Client: Which surface of the target does this nanobody cover?

Consultant: It covers a mostly helical face of TrkA, the Trk system potassium uptake protein, where hydrophobic side chains lie among polar and charged ones. All the structures and binding outcomes here are computed predictions, not measurements.

Client: The target sequence is: MRIVIVGCGRVGAKLAADFADEGHQVSVVDLRQTAFRRLPQGFRGQLVLGTGIDEDVLRNAGIQEADVFIAVTDNDNTNIMAAQIAQVIYQVPKVILRIYDPERAEIYRDLGLTVICPTRTVSEMIEEAVRNHVASGESR

The starting nanobody is: QVQLQESGGGLVQPGGSLRLSCAASGSISSFNILGWYRQPPGKQREWVATILKSGSTYYADSVKGRFAISRDNAKNTVYLQMNDLKPEDTAVYYCNALSSSSDSWGQGTQVTVSS

In silico complex, binder last:
């Protein structure tokens, strides 16, 4: 598959490396040249310097042929804008974004975007671990 | 913290026209993406039209050739001209303004297309 990733932080770099190792064609976009240092030596994907909301940057990253678009910068608004450009303008078949704010994550999930909300996911996992402890009878 | 308020909805017959307005409480010139969405009865909200800061416009297939999005930065207003309206265009219409620092939604305006 052709995969475009916006944001080369810890999550973006890991995704880029893993998908490239699986044989996918990966492009990684980041505003900062230094962010690309997180990629492993021997990374075979494309590096594109620029903002993920600039159409020229996204076209250079191959968005017009992308099967999957992933937005995982640290800015929720940037991720939402990038995801909307990918979905609405370029009609990328699979668009995934990270949104930290749970209320906003629900709004954009209801609009049909695939939203990963770490705040909600982590809190639900911890709540489930606590509830499983209570259900096992250890709360006596 | 830009607030948005839609207006111009109403009841119209098939084949008719409406112009929706989205008035902003502040400047819209800095927003990267301005758009219109709609929520038909019993369905999820869906995308209708987008205008970028560059002036480029994009439309859902179901409204291409019938709807036109525009903006007036001097009046801080986004418009949706809706022509040749059909019963399937019946929905609550929402505007959205998005930048790196702001994500604003309006309260919505009802459009009903009925004979």
């Amino acid at each position: 598959m052709r995969i475009v990733i916006v944001g080369c932080g810890r999550v973006g770099a890991k995704l880029a490396a893993d998908f490239a190792d699986e044989g996918h064609q990966v492009s990684v976009v980041d505003l900062r040249q230094t962010a690309f240092r997180r990629l492993p030596q021997g990374f075979r994907g494309q590096l594109v310097l620029g903002t993920g909301i600039d159409e020229d940057v996204l076209r250079n990253a191959g968005i017009q042929e992308a099967d999957v678009f992933i937005a995982v910068t640290d800015n929720d608004n940037t991720n939402i804008m990038a995801a909307q450009i990918a979905q609405v303008i370029y009609q990328v078949p699979k668009v995934i974004l990270r949104i930290y704010d749970p209320e906003r994550a629900e709004i954009y999930r209801d609009l049909g975007l695939t939203v990963i909300c770490p705040t909600r996911t982590v809190s639900e996992m911890i709540e489930e671990a606590v509830r499983n402890h209570v259900a096992s009878g250890e709360s006596r | 913290q830009v607030q948005l308020q839609e207006s111009g909805g109403g009841l119209v017959q098939p084949g008719g026209s409406l112009r929706l307005s989205c008035a902003a409480s502040g400047s819209i010139s800095s927003f990267n993406i301005l758009g219109w969405y709609r929520q038909p009865p019993g369905k999820q909200r869906e995308w209708v039209a987008t205008i970028l800061k560059s002036g480029s416009t994009y439309y859902a297939d179901s409204v291409k050739g019938r709807f036109a999005i525009s903006r007036d930065n001097a009046k801080n207003t986004v418009y949706l001209q809706m022509n040749d309206l059909k019963p399937e265009d019946t929905a609550v219409y929402y505007c959205n303004a998005l930048s790196s620092s702001s994500d604003s939604w309006g309260q919505g305006t009802q459009v009903t297309v009925s004979s």

How do they meet?

Consultant: Numbering runs sequentially along each chain, not by an antibody scheme. The binder's CDR1 rests on target M81 and its CDR2 on I89, while CDR3 reaches N77, I80, M81, R104 and Y108. The framework adds contacts with target Q84, V88, I107, Y108 and L111.

Client: Is the variant with S to L at position 100 an improvement?

Consultant: No, predicted binding is neither better nor worse. This CDR3 residue keeps its backbone hydrogen bond to target N77, which needs no particular side chain. Leucine adds contact with target I53 and M81 to no evident benefit, so the starting sequence remains the working design.

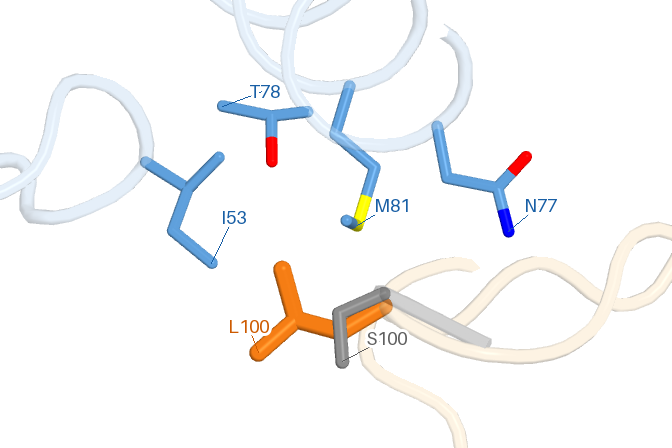
S to L at position 100, with the old side chain gray, the new one orange, and target I53, N77, T78 and M81 blue. Only one of the repeated predictions is pictured each time, with dashes for its possible hydrogen bonds; the discussion ignores those that don't recur across predictions.

Client: Does D to M at position 103 improve binding?

Consultant: No, it makes predicted binding far worse. The CDR3 aspartate lies against target R104 and Y108, forming a salt bridge with the arginine and a hydrogen bond with the tyrosine. The methionine variant cannot be placed reliably, so I can only infer that this spot prefers a short polar side chain. The mutation is dropped.

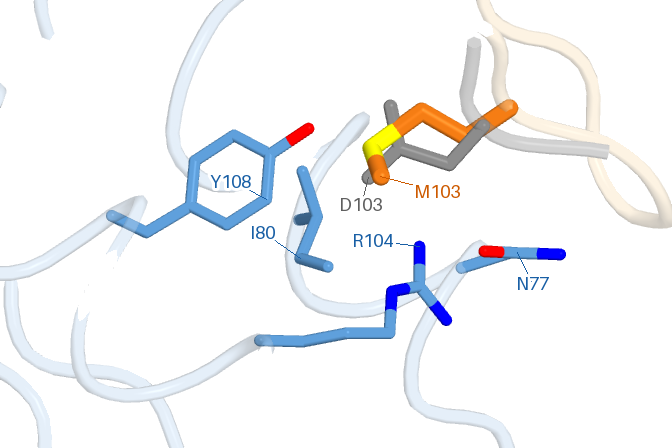
D to M at position 103, with target N77, I80, R104 and Y108.

Client: How would D to N at position 103 change engagement with the target?

Consultant: It strengthens predicted engagement, and N103 enters the working design. Asparagine keeps the hydrogen bond to target Y108 but gives up the salt bridge and the packing, and binder W105 loses contact with target Y108 and L111. Those losses do not explain the gain, though they suggest that hydrogen bonding matters more here than charge.

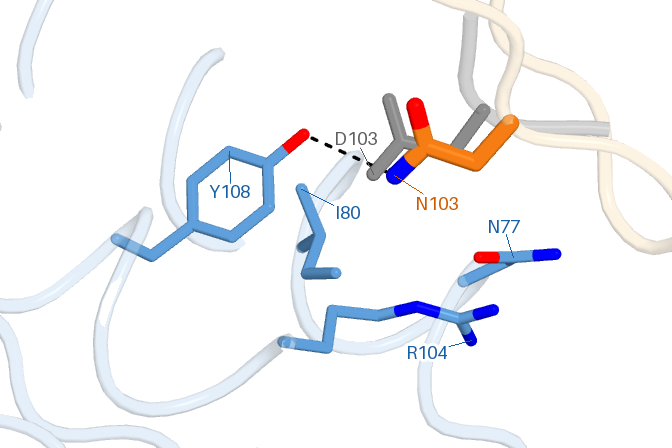
D to N at position 103, with target N77, I80, R104 and Y108.

Client: Should I expect Y to S at position 58 to boost binding?

Consultant: No, expect about the same binding. The CDR2 tyrosine leans on target I89, whereas serine hydrogen-bonds to the backbone of target V88. One interaction may compensate for the other. The working design keeps Y58.

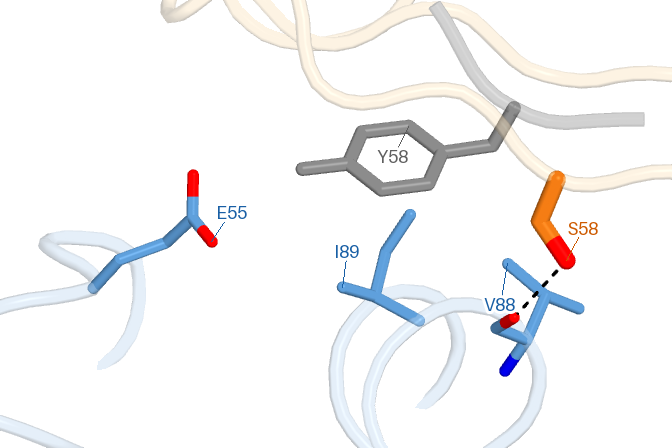
Y to S at position 58, with target E55, V88 and I89.

Client: Might the variant with S to T at position 101 bind more poorly?

Consultant: No, predicted binding is similar. Either side chain at this CDR3 position only grazes target N77, so the extra methyl group probably has little to act on. A hydrogen bond appears between binder Y58 and target E55 without shifting the outcome, and S101 stays.

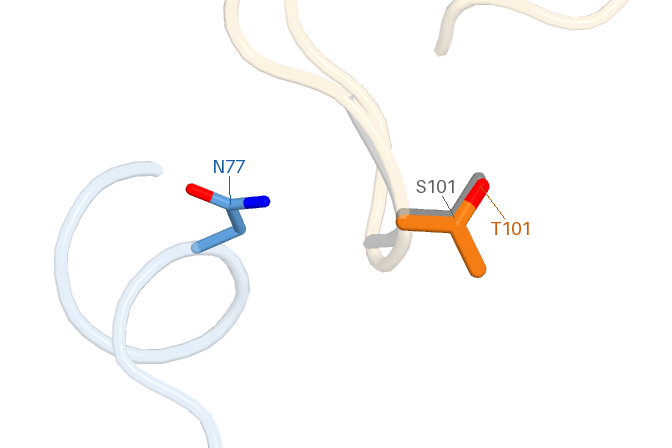
S to T at position 101, with target N77.

Client: With I to A at position 33 and S to T at position 101 together, does the nanobody keep, gain or lose binding?

Consultant: It is predicted to lose a great deal, and neither mutation is kept. Binder I33 in CDR1 sits against target M81, while S101 hardly reaches target N77. The variant has no trustworthy bound structure, but the threonine alone is neutral, which points to the alanine. Its methyl group is probably too small to cover that hydrophobic surface.

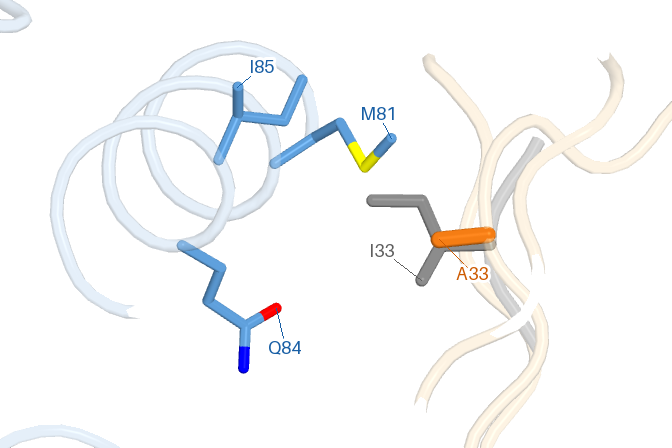
I to A at position 33, with target M81, Q84 and I85.

Client: Does N to I at position 32 represent an improvement?

Consultant: No, the prediction is a regression. The CDR1 asparagine touches target M81, and isoleucine touches both M81 and I53. Extra hydrophobic contact would ordinarily look helpful, so the contacts do not account for the decline. N32 stays.

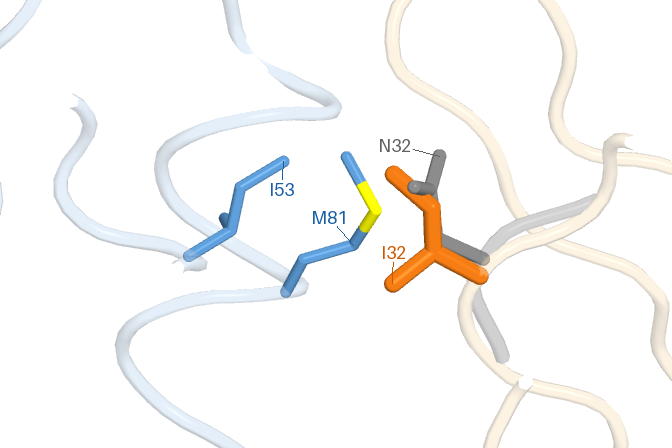
N to I at position 32, with target I53 and M81.

Client: Does S to T at position 100 improve binding?

Consultant: No, it is predicted to be roughly neutral. In the working design, the backbone of S100 hydrogen-bonds to target N75 and N77. Threonine preserves those bonds and adds contact with target M81. As with leucine, the backbone seems to matter more than the side chain, and serine remains.

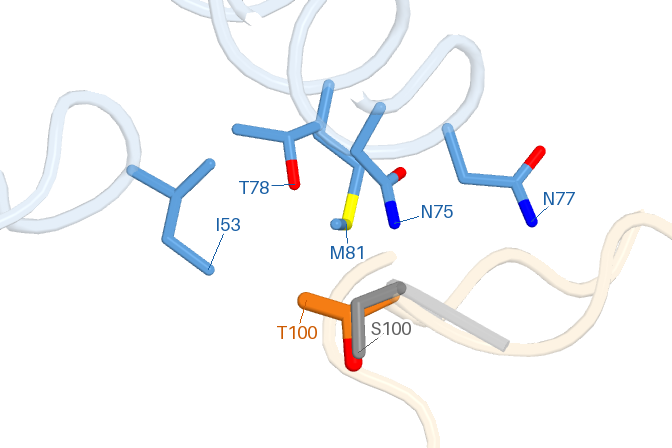
S to T at position 100, with target I53, N75, N77, T78 and M81.

Client: How would N to R at position 32, combined with S to T at position 99, change engagement?

Consultant: It sharply weakens predicted engagement, so both are discarded. Binder N32 lies on target M81, and S99 in CDR3 makes a backbone hydrogen bond to target N77. No dependable complex emerges for the variant. A long, charged arginine may suit the methionine's surroundings poorly, or a branched threonine may disturb the loop, but their effects cannot be separated.

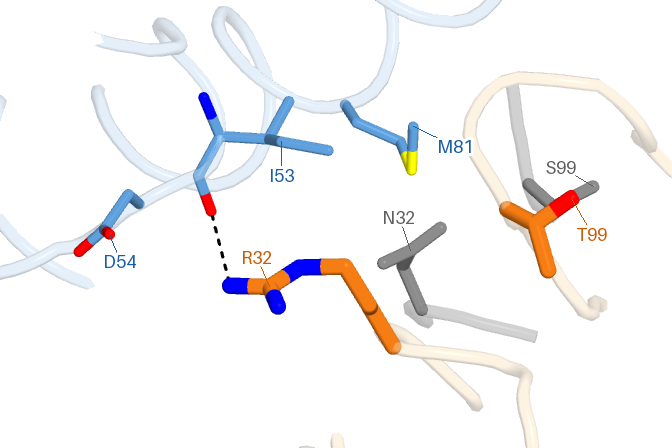
N to R at position 32 and S to T at position 99, with target I53, D54 and M81.

Client: Should I expect a boost from L to V at position 98?

Consultant: No, expect essentially no change. The CDR3 leucine nestles against target N77, I80 and M81. The shorter valine loses I80, while binder N32 gains contact with target I53 and binder I33 with target I85. These shifts may cancel out, and valine is not adopted.

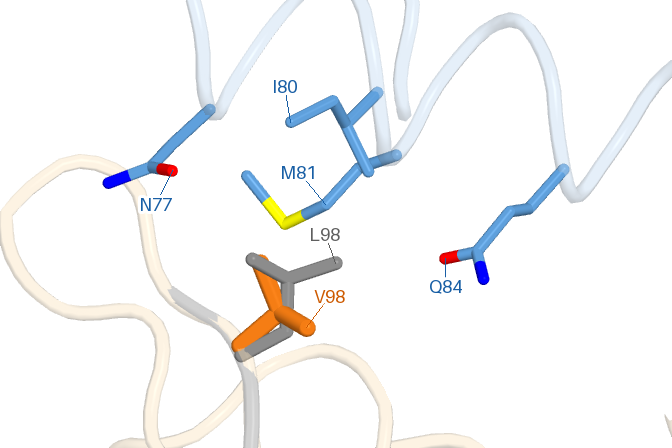
L to V at position 98, with target N77, I80, M81 and Q84.

Client: Might L to I at position 98 make binding poorer?

Consultant: No, this variant is predicted to bind better, and I98 joins the working design. Isoleucine retains the contacts with target N77, I80 and M81. Binder N32, I33 and L52 also gain contacts with target I53, I85 and E55, respectively. Branching near the backbone, as in valine, may help the neighboring loops settle, while isoleucine is still long enough to reach I80.

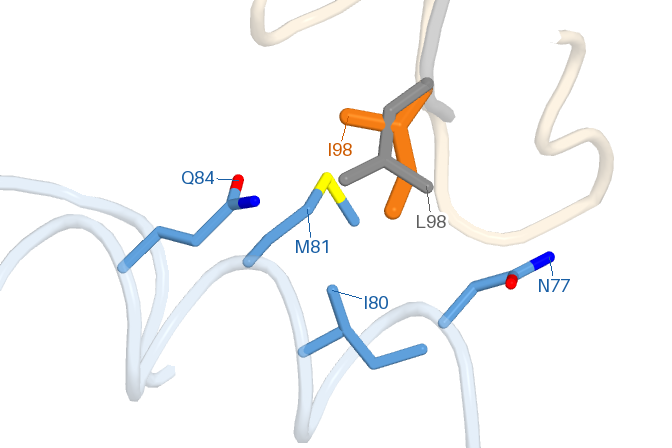
L to I at position 98, with target N77, I80, M81 and Q84.

Client: Is Y to Q at position 58 expected to keep, gain or lose binding?

Consultant: It is expected to lose binding, so Y58 stays. The tyrosine now hydrogen-bonds to target E55 as well as resting on I89, and glutamine trades both for contact with target V88. Serine may be tolerated because it makes a replacement hydrogen bond, which glutamine lacks, though that comparison involves an earlier working design.

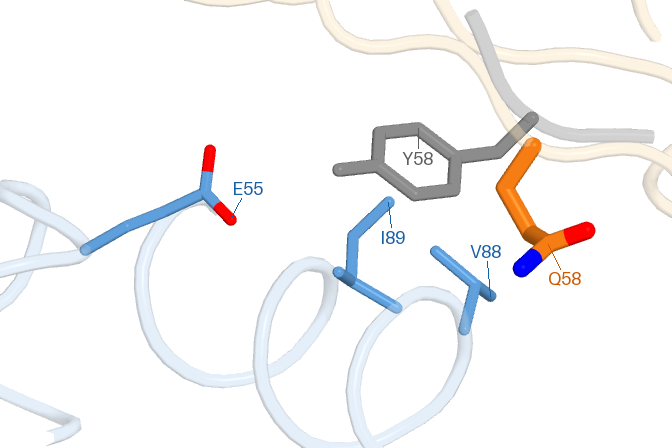
Y to Q at position 58, with target E55, V88 and I89.

Client: Is S to T at position 54 an improvement?

Consultant: No, modelled binding is neither better nor worse. The CDR2 serine only brushes target E55, and threonine makes no consistent contact, so little seems to be at stake. The working design keeps S54.

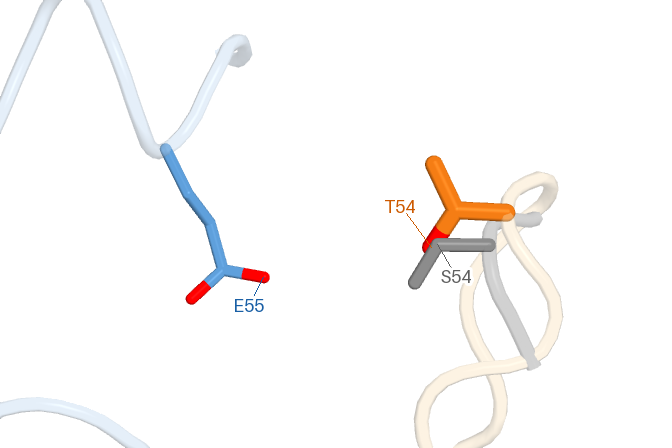
S to T at position 54, with target E55.

Client: Does I to D at position 98 improve binding?

Consultant: No, predicted binding becomes much worse, and I98 is retained. Isoleucine fits against target N77, I80 and M81, whereas the aspartate variant finds no convincing position on the target. The likely cost is burying a charge against a largely nonpolar patch that accepts leucine, valine and isoleucine.

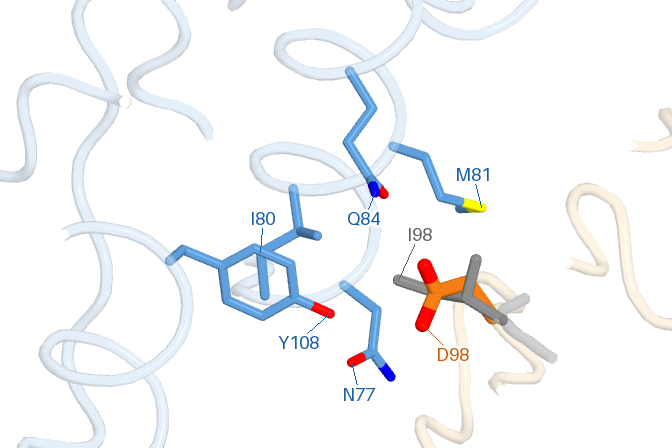
I to D at position 98, with target N77, I80, M81, Q84 and Y108.

Client: How would I to M at position 33, together with S to E at position 101, change engagement?

Consultant: The pair strengthens predicted engagement, and both enter the working design. Methionine keeps isoleucine's contact with target M81 but not with I85, and glutamate, like serine, scarcely meets target N77. Binder L52 also loses contact with target E55. These changes do not explain the gain, and this variant alone cannot assign it to either mutation.

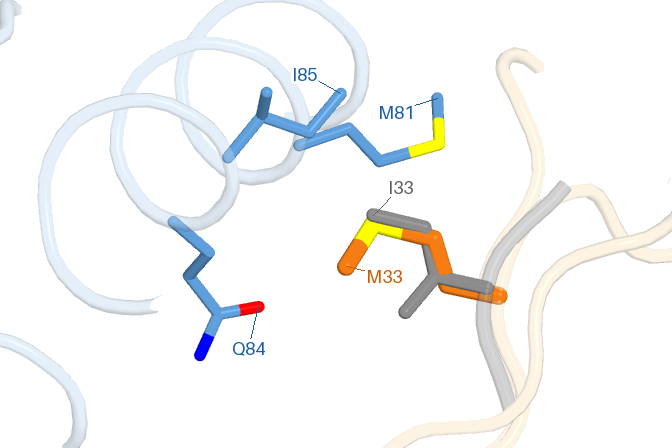
I to M at position 33, with target M81, Q84 and I85.

Client: Should I expect E to T at position 101 to boost binding?

Consultant: No, expect much the same binding, so E101 stays. Both residues merely skim target N77. Since threonine matches glutamate here and serine earlier, binder M33 is the likelier source of the pair's gain, perhaps because its flexible chain adapts well to target M81.

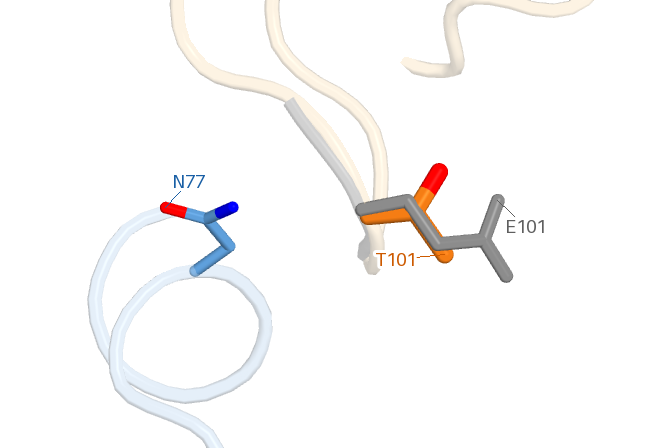
E to T at position 101, with target N77.

Client: Might the variant with N to L at position 32 bind more poorly?

Consultant: Yes, poorer binding is expected, and N32 is kept. Asparagine and leucine both contact target I53 and M81, so the contacts offer no explanation. Given the decline with isoleucine too, the polar amide may suit this loop's shape or exposure to water better.

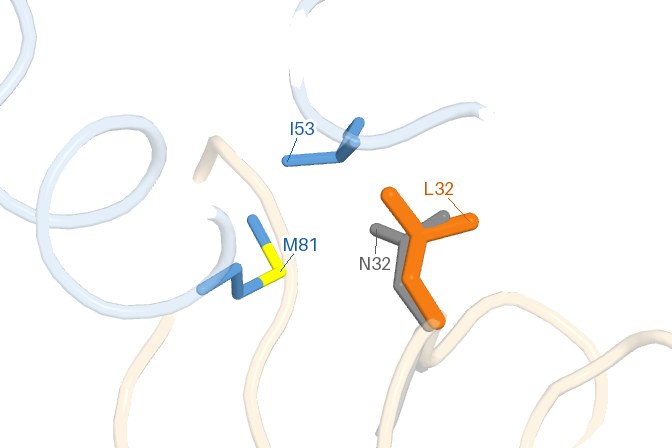
N to L at position 32, with target I53 and M81.

Client: Which design comes out best overall?

Consultant: It carries I to M at position 33, L to I at position 98, S to E at position 101 and D to N at position 103. It is predicted to bind far better than the start, with a confidently modelled interface. Its sequence is: QVQLQESGGGLVQPGGSLRLSCAASGSISSFNMLGWYRQPPGKQREWVATILKSGSTYYADSVKGRFAISRDNAKNTVYLQMNDLKPEDTAVYYCNAISSESNSWGQGTQVTVSS

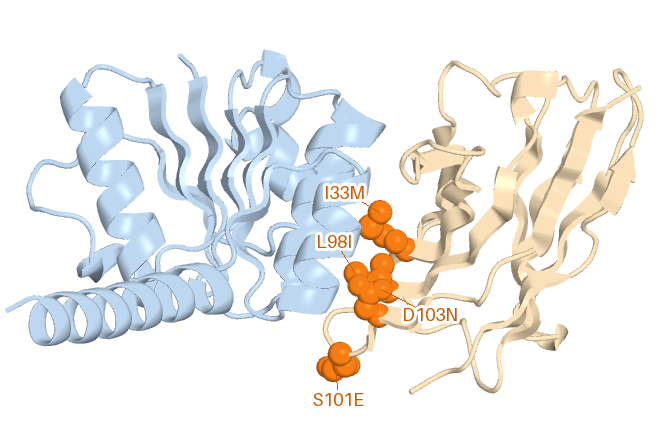
The whole final complex, with the target pale blue, the binder pale orange and the side chains that differ from the start as orange spheres.

Client: What does this target want from a binder?

Consultant: The predictions favor hydrophobic cover around target M81, with isoleucine at binder position 98, which also reaches target I80, and a sizeable nonpolar residue such as methionine at 33. They favor asparagine at 32, beside target I53 and M81, and at 103, where it hydrogen-bonds to target Y108. Tyrosine at 58 spans target E55 and I89, while binder positions 99 and 100 make backbone hydrogen bonds to target N77 and N75.

The unvaried framework completes the modelled interface. Binder Y37 hydrogen-bonds to target Q84 and, with binder R45, covers target L111. Binder Q44 meets target D110, W47 meets V88, and W105 meets I107 and Y108.

The side chains tried at binder positions 54, 100 and 101 appear to matter little. The predictions argue against aspartate at 98, methionine at 103, isoleucine or leucine at 32, glutamine at 58, arginine at 32 paired with threonine at 99, and probably alanine at 33.